# Substitutions in a helical minibinder against YjbR

A glutamine at the end of a helix stood out among the many acidic side chains at this site on the YjbR protein, the target of a 71-residue minibinder. Every structure and every effect on binding described here came from computation, with nothing measured experimentally.

Target sequence: MTSPGDVPSELLDRLRPICLALPEAYEEPAWVGVRWRIRQRTFAHVLTVDPDHQMAYARAAGTDEPVCVLTFRSPVDEVHALVAQGDPFFKPDWGADVLGMVVEEATDWDEVGELLTESYCLLAPKKLMAQVAAPAEQPAPGRPARA

Starting binder: PSEEYRKILELIEEIRRIFEENNPSNGEVREIAAKLYDAIEKAFEKGLISKDEARELLRQVRRLKRAFIKN

That glutamine, target Q85, formed an uncharged patch with A81, L82 and A84. The target's acidic residues included D77 and E78 on the same helix and a run of D108, E111, E114 and E118. In the starting model, binder helix 2 lay along the stretch from D77 to Q85, while helix 3 faced both the patch and the acids. Each variant was built from, and compared with, the best design so far, called the incumbent.

## 1. D38R and K70L

The calculation favored D38R with K70L, and this variant became the incumbent. On helix 2, D38 had made no lasting contact, whereas R38 formed a salt bridge with target D77, plausibly turning repulsion into attraction. Neither lysine nor leucine at position 70 on helix 3 held a contact. The new bridge was the visible gain, but the substitutions were not tested separately.

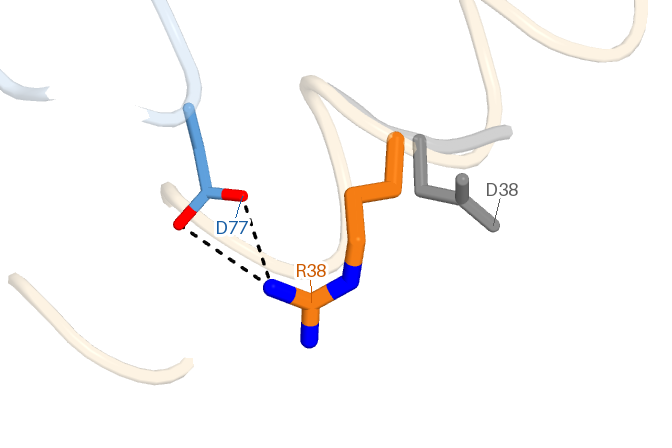
Binder D38R beside target D77, with the old side chain in gray, the new one in orange and the target in blue. Dashes in these pictures mark polar contacts in a single prediction; some don't hold up in repeat predictions, and the text doesn't count them.

## 2. K51L and L58W

K51L and L58W, both on helix 3, were strongly disfavored. K51 had hydrogen-bonded to the backbone of target Q85 and D87, and L58 had rested on target A81 and L82. The variant could not be placed reliably on the target. Leucine cannot make those hydrogen bonds and tryptophan may have been too large for the patch, so either could have been responsible.

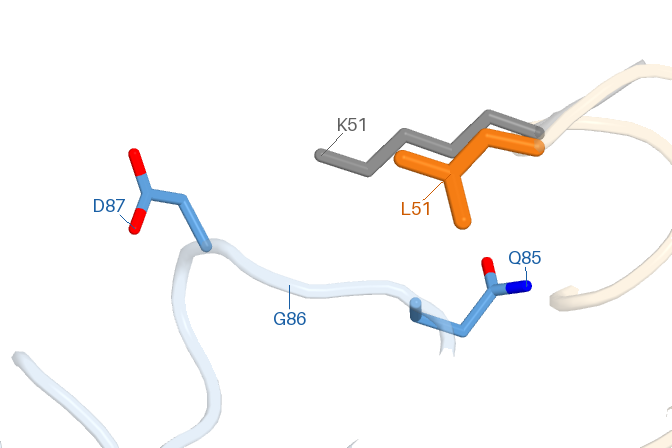
Binder K51L, overlaid on the earlier design's pose, with target Q85, G86 and D87.

## 3. R55Y

On its own, R55Y was heavily disfavored by the calculation. This helix 3 position still lay against target F89 and E111 and gained a backbone hydrogen bond to Q85, but its salt bridge with E111 disappeared. Binder R62 took up a bridge to E111, while binder R59 lost its bridge to target D108. The bulky ring may have fitted poorly within this charged network.

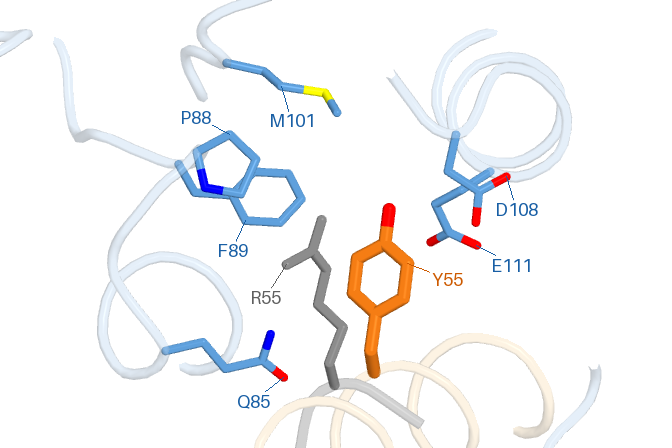
Binder R55Y among target residues including Q85, F89, D108 and E111.

## 4. A34R and K51Q

The variant carrying A34R and K51Q was disfavored. R34 on helix 2 touched target D77 as alanine had, without forming a salt bridge. Q51 preserved the lysine's hydrogen bonds to the backbone of target Q85 and D87. The contacts changed too little to explain the setback.

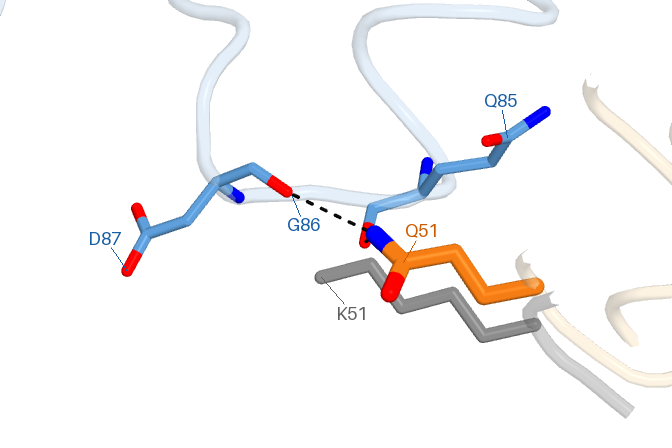
Binder K51Q next to target Q85, G86 and D87.

## 5. A34H and R63M

Pairing A34H with R63M was disfavored by the calculation. H34 hydrogen-bonded to target D77, but binder R38 lost its salt bridge there, suggesting competition for the same carboxylate. On helix 3, M63 touched target E137 in place of the arginine's bridge to E114. The new contacts apparently did not make up for the lost charge pairs.

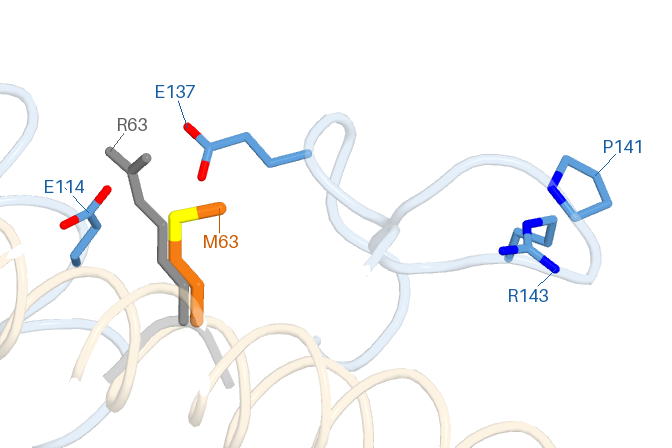
Binder R63M with target E114, E137, P141 and R143.

## 6. R62F and R63D

The calculation strongly disfavored R62F with R63D. From the middle of helix 3, R62 had bridged to target E78 and E114 and lain against L115 and E118, while R63 had also paired with E114. No dependable binding mode emerged for the variant. Removing two positive charges and adding a negative one probably clashed with so acidic a surface.

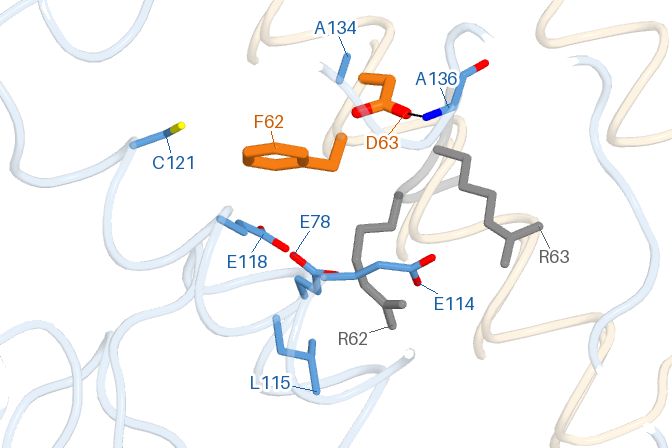
Binder R62F and R63D with target residues including E78, E114, L115 and E118.

## 7. F44Y and R66Y

F44Y on helix 2 and R66Y on helix 3 were together disfavored. Y44 kept the phenylalanine's contact with target Q85 but lost A84. Y66 settled against target T117, which the arginine had only grazed. The binder also shifted on the target, perhaps to accommodate one of the tyrosines.

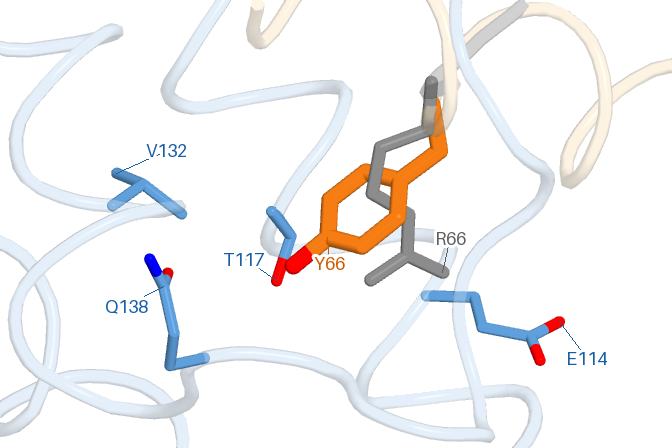
Binder R66Y near target E114, T117, V132 and Q138.

## 8. A34H and R63W

Combined with R63W, A34H gave another disfavored variant. H34 hydrogen-bonded to target D77, and the salt bridge from binder R38 again vanished. W63 lay against target E114 and P141, replacing the salt bridge to E114 with a hydrogen bond. Binder E41 also drew away from target H80 and A81. As in variant 5, lost charge pairing was a likely cost.

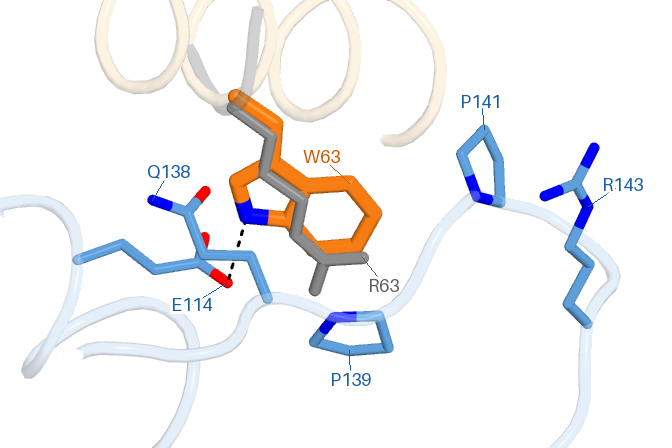
Binder R63W with target residues including E114 and P141.

## 9. Q60L

The calculation was indifferent to Q60L, so the incumbent stayed. Neither side chain at this helix 3 position made lasting contact with the target, which presumably left the added hydrophobic surface with little to do.

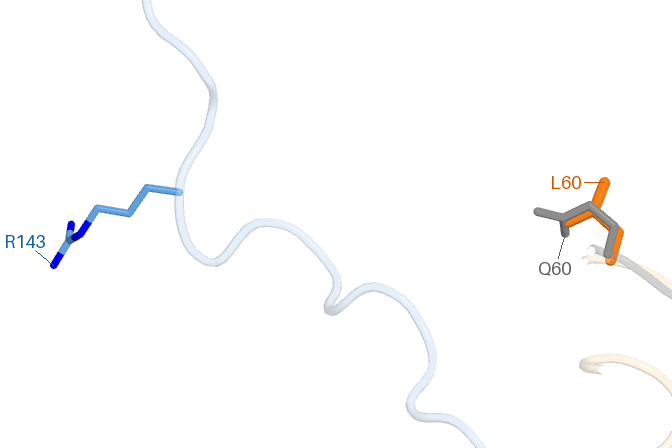
Binder Q60L and target R143.

## 10. E41I and E45D

E41I with E45D, both on helix 2, was disfavored by a wide margin. I41 retained the glutamate's contacts with target A81 and A84 but lost H80, and the shorter D45 gave up a glancing contact with A84. The binder shifted, and its R66 met target T117 and P135. The β-branched isoleucine may have altered how the helix sat, although its effect was not isolated.

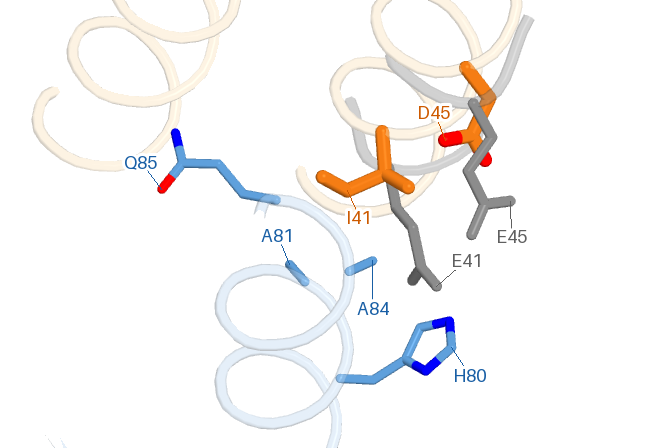
Binder E41I and E45D opposite target H80, A81, A84 and Q85.

## 11. R55H and L58T

R55H with L58T was strongly favored by the calculation, and both were carried forward. H55 exchanged the arginine's salt bridge with target E111 for a hydrogen bond, left F89 and gained a backbone hydrogen bond to Q85. T58 lost the leucine's contact with target A81, stayed on L82 and hydrogen-bonded to Q85. Nearby, binder A54 closed onto Q85, and binder R62 gained a bridge to E111.

Smaller polar side chains may have let helix 3 sit more snugly around the glutamine. The backbone bond and the R62 bridge had also appeared with R55Y, so they were not sufficient explanations, and neither substitution could be credited alone.

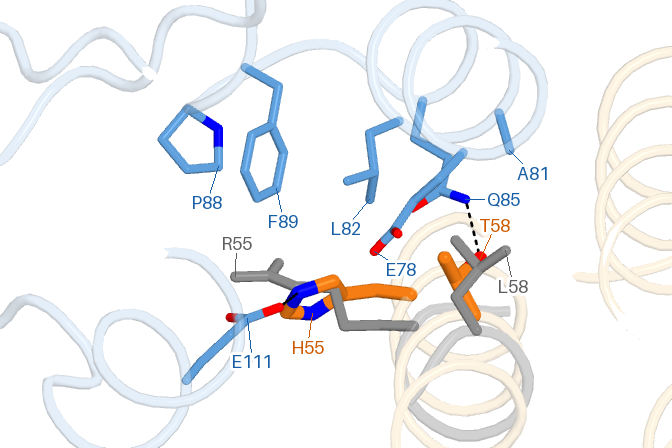
Binder R55H and L58T with target residues including L82, Q85, F89 and E111.

## 12. Y37V

Y37V was neither favored nor disfavored, and tyrosine was retained. The valine on helix 2 still touched target D77 but gave up the packing and hydrogen bond with E78. That bond seemingly added little to predicted binding, as often happens when water can supply an equivalent partner.

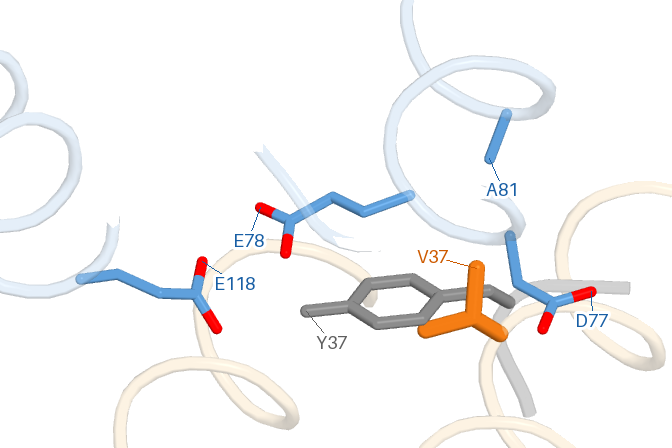
Binder Y37V with target D77, E78, A81 and E118.

## 13. R66L

The calculation favored R66L, which entered the incumbent. The arginine had only brushed target T117, whereas leucine lay against E118. Binder R62 and K65 also gained packing on E118, and binder L70 reached target V132, though binder N71 lost target A130. Leucine probably helped seat the end of helix 3 by covering the hydrocarbon part of the glutamate, at no cost in salt bridges.

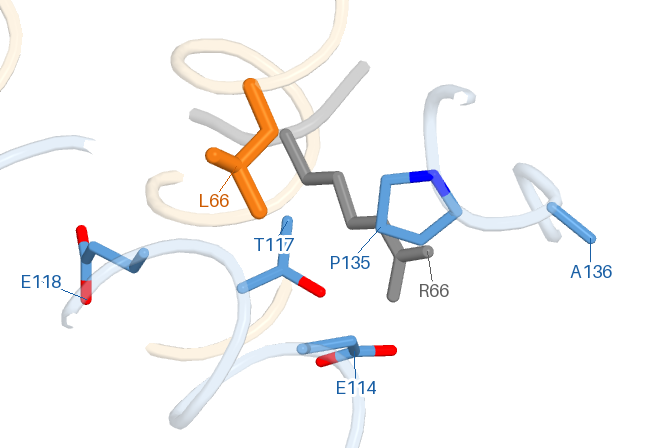
Binder R66L near target residues including E114, T117 and E118.

## 14. R38D and L70K

Restoring the starting residues through R38D and L70K was disfavored. D38 lost the salt bridge with target D77, and helix 2 also lost contacts through A34 and E41. L70 had by now nestled against target C121, V132 and A134, none of which lysine engaged. A new bridge from binder E13 to target R143 did not compensate. The result agreed with variant 1, again without separating the two positions.

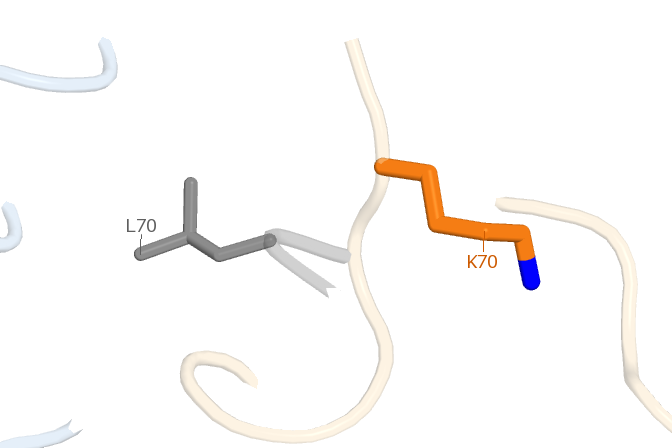
Binder L70K, with the old binder overlaid on the new pose and no target residue near enough to draw.

## 15. E45Q and A54V

The calculation disfavored E45Q with A54V. Position 45 lost only a faint contact with target A84. On helix 3, A54 had fitted against target Q85, but valine merely skimmed A81 and Q85. The hydrogen bonds from binder H55 and T58 to Q85 disappeared, as did that from binder K51 to the backbone of target D87. The larger valine plausibly wedged this region apart.

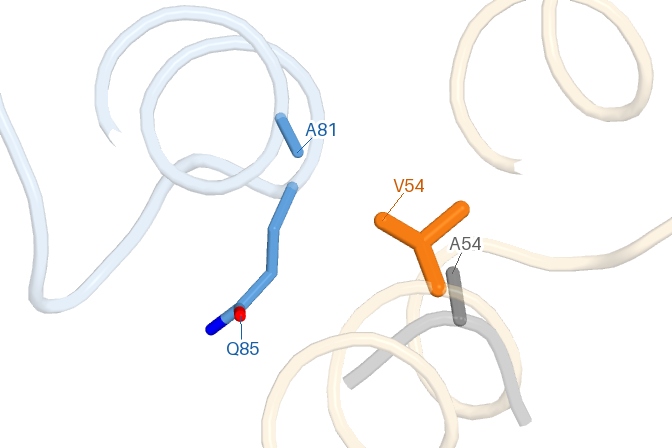
Binder A54V beside target A81 and Q85.

## 16. E41L and Q60A

E41L with Q60A came out level with the incumbent and was not adopted. L41 touched target H80 and A81 just as glutamate had, and position 60 remained out of contact. Packing thus seemed to matter more than charge at position 41, where leucine kept the H80 contact that was lost in variant 10.

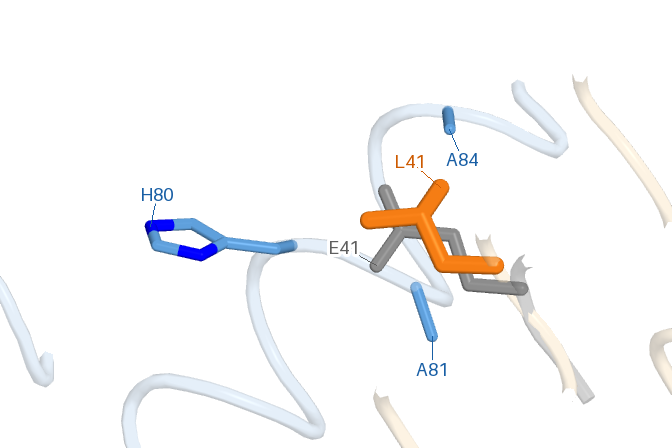
Binder E41L facing target H80, A81 and A84.

## The resulting design

The best design was variant 13, which carried D38R, R55H, L58T, R66L and K70L. The calculation strongly favored it over the start, and its interface was predicted with confidence.

Final binder: PSEEYRKILELIEEIRRIFEENNPSNGEVREIAAKLYRAIEKAFEKGLISKDEAHELTRQVRRLKLAFILN

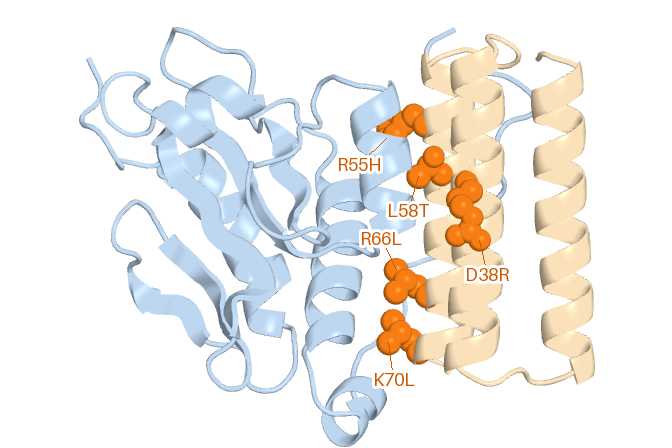
The final complex, with the target in pale blue, the binder in pale orange and side chains that differ from the start as orange spheres.

## What the target asked of a binder

The predictions favored positive side chains wherever they could pair with the target's acids. Binder R38 met target D77, while binder R59, R62, R63 and K65 covered target E78, D108, E111, E114 and E118. Around target Q85, they favored a close, hydrogen-bonded fit, with alanine at binder position 54, compact polar histidine and threonine at 55 and 58, and K51 reaching the adjacent target backbone. At the end of helix 3, they favored leucines, with binder L66 on target E118 and binder L70 on target C121, V132 and A134.

Binder positions 37 and 60 tolerated the changes tried, and 41 accepted leucine. The calculation disfavored variants that removed the arginines at 38, 62 or 63, enlarged A34 or A54, replaced K51, or placed tyrosine at 55, tryptophan at 58, isoleucine at 41 or tyrosines at 44 and 66. Of these changes to avoid, only R55Y was tested alone, so the others remained inferences from paired substitutions.